The target is CD209 antigen-like protein E from Haliotis rufescens.

Target sequence: MPKGYHRMQVGQIVTYIKKHPKDRGWHDALRACQSEGASLVKMDSSKKQKLVDRKFPHFGRVYMWIGLNDVFQNDTFYWTDGERLTNIEAWIPGEPSLVAGGMDEDCVESRHGHKYMNDIPCHLLRSYLCEIDPLK

Starting minibinder sequence: MLRLSRYDIEIEVSKSDDGLYTVEVDVEGGPEPYFELFDFPSPDEAYRFAFRLFRRYVRLKRARR

The predicted pose of the binder on its target:
């Protein structure tokens, strides 16, 4: 296990997460995680969100990157593992935005203590968490 | 809110926003830092679990030294 990863568990969910101290654009954050054999955190359950919120209570004070983007700019979002996002109830009401400043690609952030996701331009700087799935 | 701390373990019990009582177990040090949540429908169950876990951990740490 790379240095700085915490084994984190709630019920049947087991994962390894590392907090990164420097804000990056989404693509740079993903590459930083991948250099350690990880990816950006996949926030695909409320239990995982609770786990992260409790372990890192002040992290991502406003927003943090998650492993989800609209690569094709067509309001279809994919996790970095290739899975299509199918549950849009987790969005902030009125999101995702299809006209976020006319940008070609939108990336997704999550807010600490908030269940909703938000899409924003990928070049903005956000804190992030890297995640290693122990089943891979 | 309850907080138990000894050696490299910290256990906290609190009421979560989802209405459950959550026991947080945070173990620092050693080769693998560890964090786990356990949820209970009542505070009595959460407190009993937290004290039992804490006592077992402390006993095991003493026995290894």

Nothing here is measured in a lab: every structure and every outcome is a computer prediction.

Q: Is the binder replacement E24R good or bad for predicted binding?

A: Bad, by a large margin. In the parent (the best design so far, here the starting one), E24 sits on strand 3 and forms a salt bridge with target R54. The mutant cannot be placed on the target with confidence. Arginine removes the bridge and brings a positive charge near target R54 and K55, so repulsion is a likely cause.

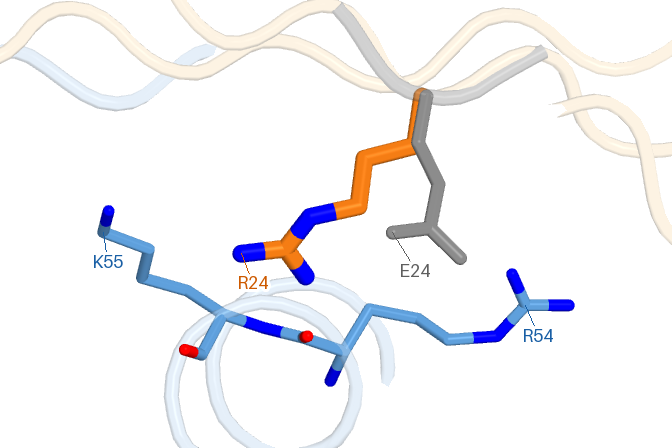
E24R laid onto the parent's pose near target R54 and K55, with the old side chain gray, the new one orange and target residues blue. Each close-up shows one of several predicted models, with close polar atoms joined by dashes; only those that persist from model to model count as bonds in the text.

Q: Does P33V make this a weaker binder of the target?

A: Yes, it is predicted to be much weaker. P33, in the loop before strand 4, rests against target H6 and makes a backbone hydrogen bond with target R7. With valine, no reliable bound structure emerges. Proline's ring restricts the backbone and may hold this loop in the shape needed for pairing.

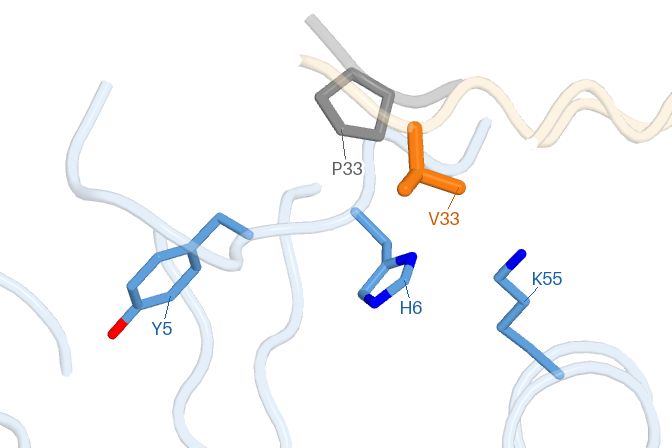
P33V with target Y5, H6 and K55.

Q: Does S16A leave the binder's affinity intact?

A: Yes, predicted affinity is about the same. S16, on strand 2, hydrogen bonds to target K50 and R54, whereas alanine has no hydroxyl and only grazes them. These two bonds appear dispensable on their own. With no gain, the parent stays.

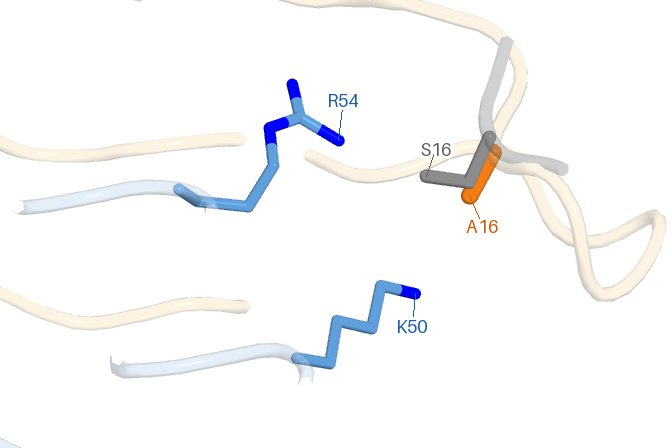
S16A with target K50 and R54.

Q: Would S16D hurt how the binder sticks to the target?

A: No, the prediction shows no real effect. Aspartate lies against target K50 and turns serine's hydrogen bonds into salt bridges with K50 and R54. The charges suit each other, but the cost of stripping water from them may cancel the benefit. The parent keeps S16.

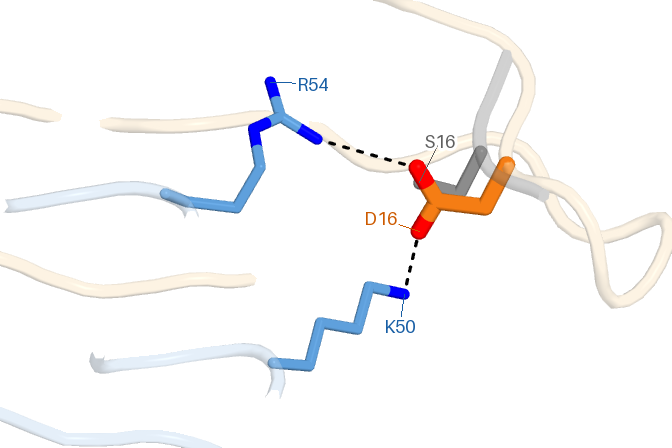
S16D with target K50 and R54.

Q: Is D44R good or bad for binding?

A: Good, according to the prediction, and this mutant becomes the parent. Position 44 is on the binder's helix 1, where neither aspartate nor arginine makes a lasting contact with the target. The contacts do not explain the gain.

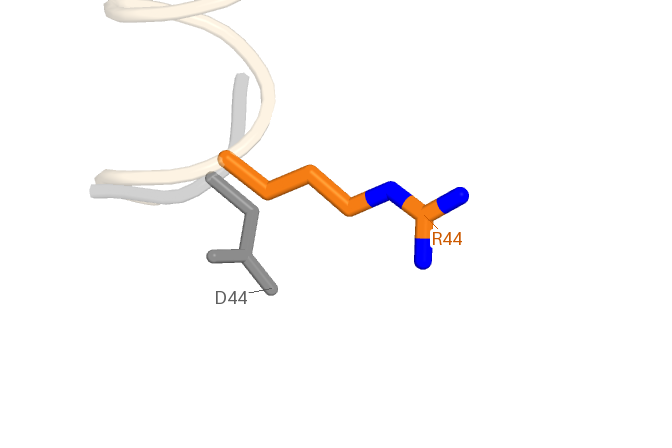
D44R, with no target residue close enough to be drawn.

Q: Is the binder any weaker with P33M?

A: Yes, far weaker in the prediction. Proline's contact with target H6 and backbone bond to R7 give way to an uncertain placement of the whole binder. Methionine, like valine, is hydrophobic, which suggests that a greasy side chain cannot stand in for the ring's shape and rigidity.

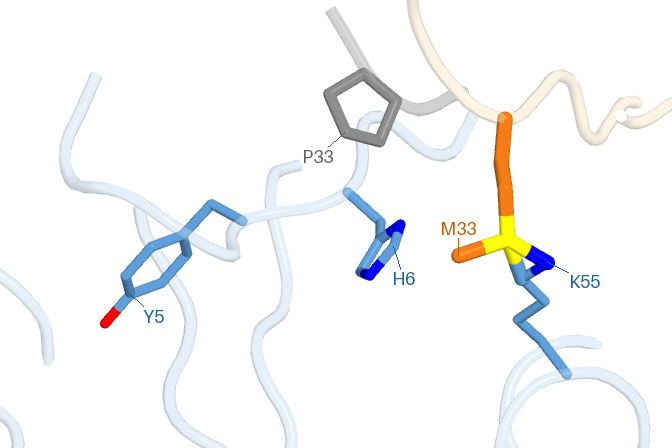
P33M with target Y5, H6 and K55.

Q: Does affinity stay intact with F35D?

A: No, predicted affinity drops sharply. F35, on strand 4, makes backbone hydrogen bonds with target R7 and Q9, while its ring nestles against M8, L51, R54 and K55. The mutant has no dependable binding position. Despite the positive charges nearby, this spot probably needs nonpolar bulk to cover M8, L51 and the carbon stems of R54 and K55.

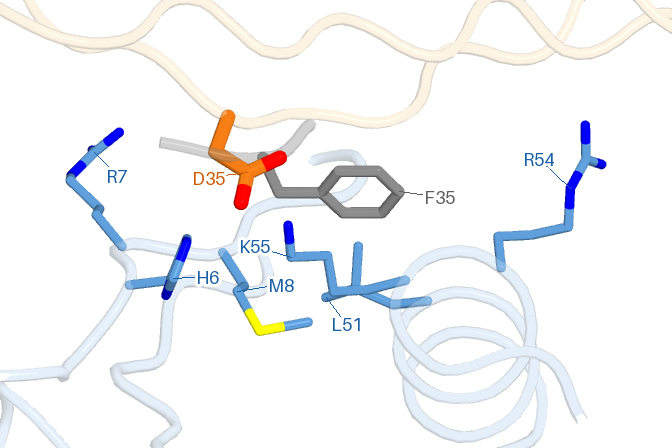
F35D laid onto the parent's pose, with target H6, R7, M8, L51, R54 and K55.

Q: Would I11V hurt the binder's hold on the target?

A: No, it is predicted to help, and it joins D44R in the parent. Valine is one methyl group smaller than isoleucine, and neither keeps in touch with the target from this strand 2 position. An adjustment within the binder's own fold is possible, but the contacts offer no explanation.

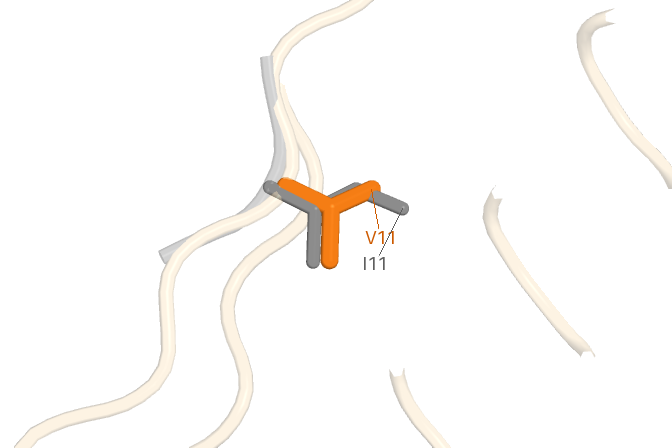
I11V, with no target residue near enough to show.

Q: With D44R and I11V both in the parent, is P33M good or bad for binding?

A: Bad, with another large predicted loss. The parent's proline still meets target H6 and R7, and the methionine mutant again has no trustworthy placement. The need for proline seems to persist in this background.

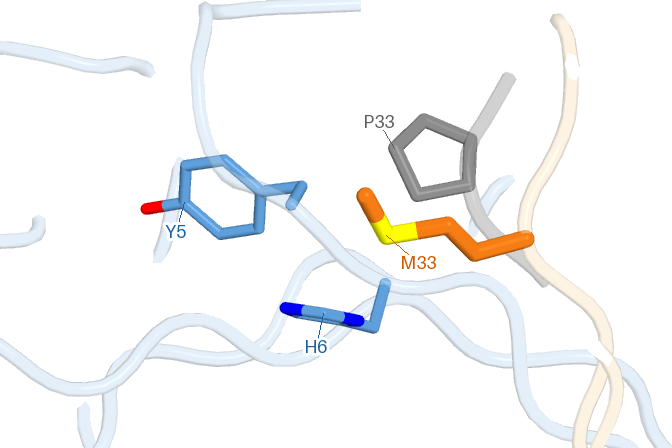
P33M with target Y5 and H6.

Q: Does Y34Q weaken binding to the target?

A: Yes, the mutant is predicted to be weaker, though the loss is smaller than those at its neighbors 33 and 35. Y34, on strand 4, lies against target R7, which glutamine only brushes. An aromatic ring offers arginine a broad, flat face, and a slim, flexible amide probably cannot match it.

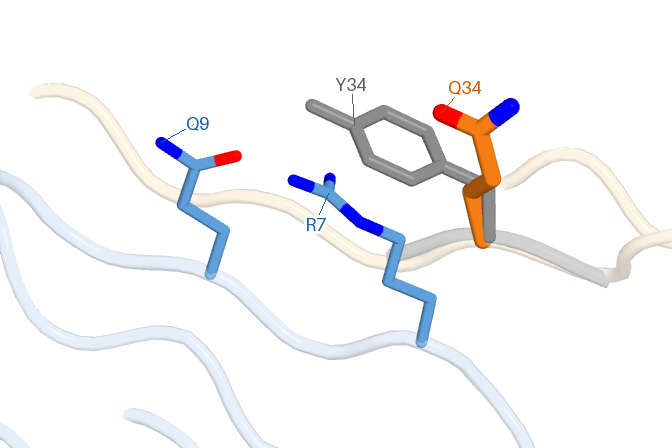
Y34Q with target R7 and Q9.

Q: Does E28P leave affinity intact?

A: No, computed affinity falls steeply. In the parent, loop residue E28 hydrogen bonds to target H6 and forms a salt bridge with K55. The mutant gives no convincing complex. Proline can make neither side-chain interaction and may also distort the loop, and this mutant cannot separate the two effects.

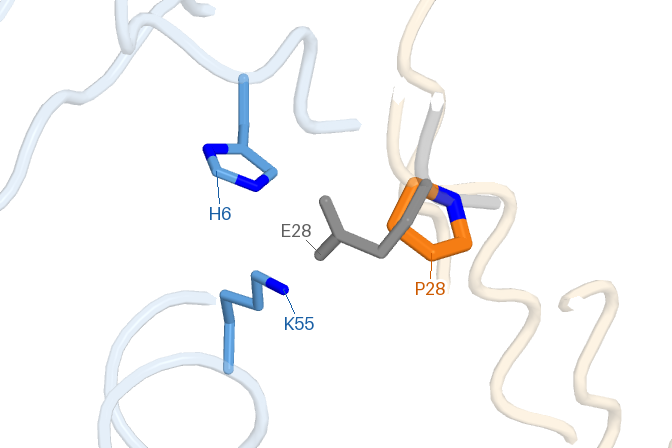
E28P laid onto the parent's pose, with target H6 and K55.

Q: Would F35W hurt how the binder sticks?

A: Yes, it is predicted to hurt badly. Phenylalanine fits among target M8, L51, R54 and K55, but with tryptophan the binder's position becomes uncertain. The larger double ring may crowd the site and disturb the backbone bonds to R7 and Q9. Together with F35D, this suggests that both size and chemistry matter here.

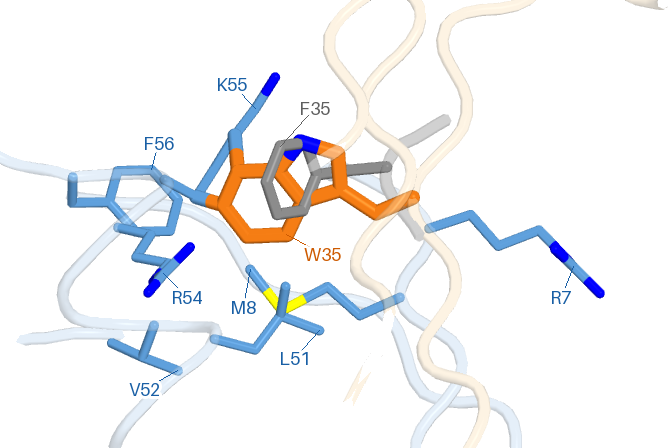
F35W with target residues including M8, L51, R54 and K55.

Q: Is L37K good or bad for binding?

A: Very bad, as predicted binding goes. L37 continues the pairing of strand 4 through a backbone hydrogen bond with target Q9, and its side chain tucks against V10, K50, L51 and R54. The mutant finds no credible fit. Lysine would put a positive charge on a nonpolar patch bordered by two more, which probably costs both packing and charge compatibility.

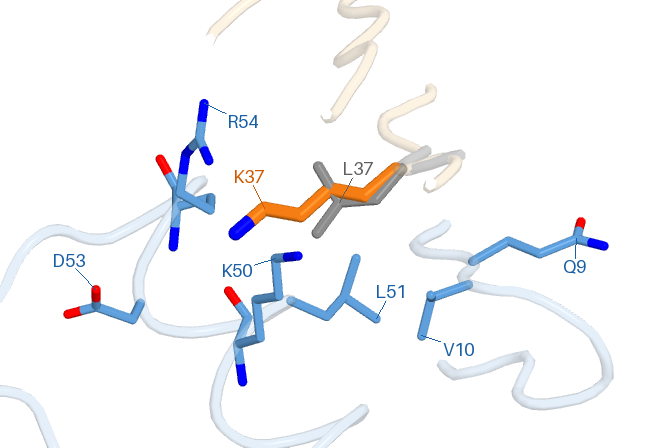
L37K laid onto the parent's pose, with target residues including V10, K50, L51 and R54.

Q: Does L37S make for a weaker binder?

A: Yes, a far weaker one is predicted, again without a reliable bound structure. Serine is uncharged, so repulsion cannot account for both losses at this position. It is small and polar, and would leave target V10 and L51 poorly covered. The likely common cause is the loss of leucine's hydrophobic packing.

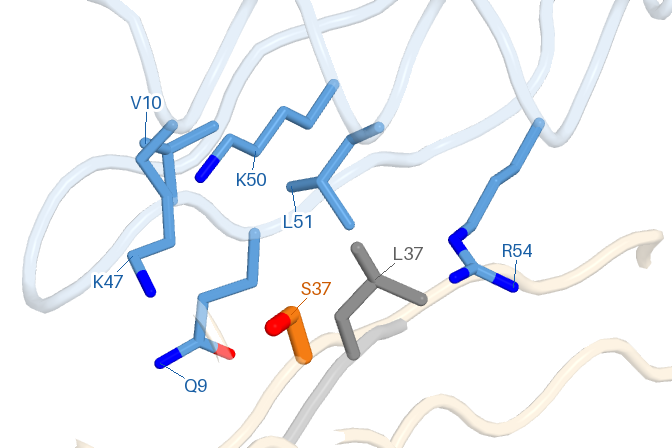
L37S with target residues including V10, K50, L51 and R54.

Q: Does affinity remain intact with D18E?

A: No, predicted affinity drops a long way. D18, in the loop after strand 2, forms a salt bridge with target K50. Glutamate has the same charge and one more carbon, yet scarcely meets K50, and binder S16 also loses its hydrogen bonds to K50 and R54. Since S16A is tolerated, the lost bridge or a wider local shift is the likelier cause.

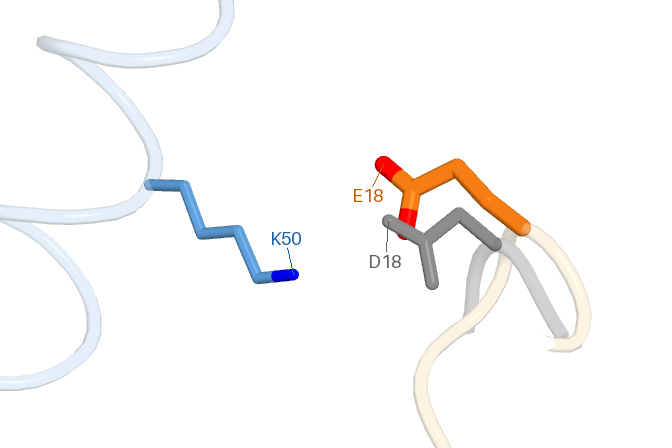
D18E with target K50.

Q: Would E24T hurt the binder's grip on the target?

A: No, it is predicted to help, and it is carried into the parent. Threonine gives up the salt bridge with target R54 and makes only glancing contact there, while binder Y34 gains a hydrogen bond to target Q9. Threonine suits strands and may let the sheet settle more favorably. The bridge appears expendable, so the E24R loss more likely comes from arginine's charge or bulk.

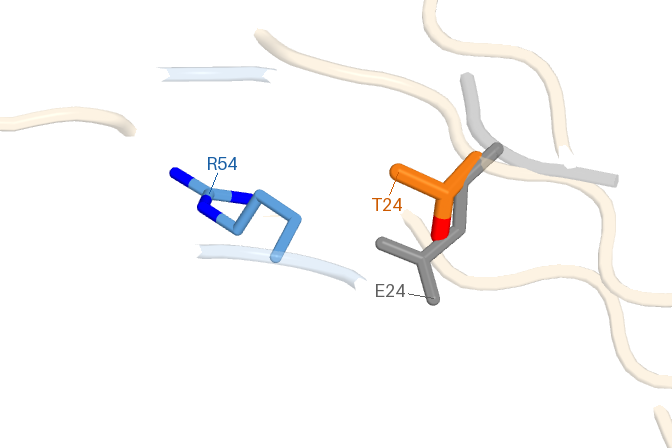
E24T with target R54.

Q: Is T22Q good or bad for binding?

A: Bad, with a large predicted loss. T22, on strand 3, hydrogen bonds to target K50 and sits against both K50 and R54. Glutamine contacts only R54, now with a hydrogen bond. Binder E12 gains a salt bridge with R54, while S16 loses its bonds to K50 and R54. The longer side chain seems to rearrange this polar cluster at the expense of K50, and the new bonds do not compensate.

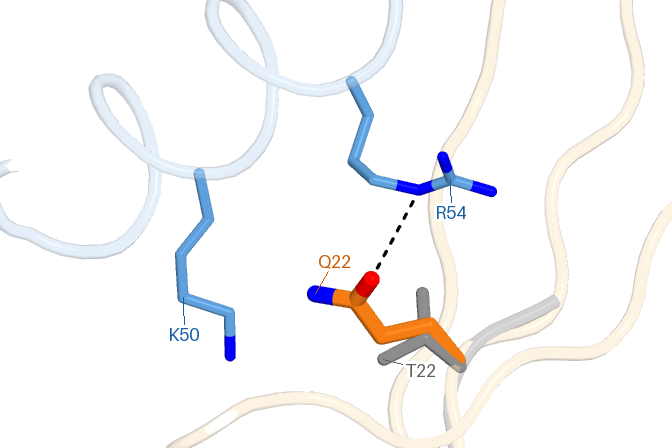
T22Q with target K50 and R54.

The best design overall carries I11V/E24T/D44R. It is predicted to bind far better than the starting design, with a confidently modelled interface.

Final sequence: MLRLSRYDIEVEVSKSDDGLYTVTVDVEGGPEPYFELFDFPSPREAYRFAFRLFRRYVRLKRARR

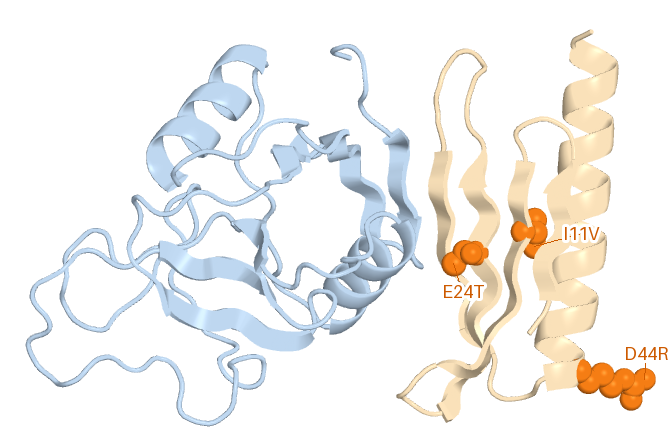
The final complex, with the target pale blue, the binder pale orange and the side chains that differ from the start as orange spheres.

For this target, the predictions favor a binder whose backbone pairs with target R7 and Q9 through positions 33, 35 and 37. They favor proline at 33, an aromatic ring at 34 against target R7, phenylalanine at 35 against M8 and L51, and leucine at 37 against V10 and L51.

Around that center, they favor acidic and small polar residues facing the target's positive charges. Binder D18 and T22 engage K50, and E28 engages H6 and K55. Binder D26 and D39 also form salt bridges, with K55 and K50 respectively, but their contribution is untested. Position 16 accepts serine, alanine or aspartate, and threonine is preferred at 24, so an extra salt bridge need not help. Away from the interface, binder V11 and R44 are favored for reasons the contacts do not reveal.

The predictions argue against replacing P33, placing aspartate or tryptophan at 35, making 37 polar or charged, lengthening the side chains at 18 or 22, and putting arginine at 24 or proline at 28.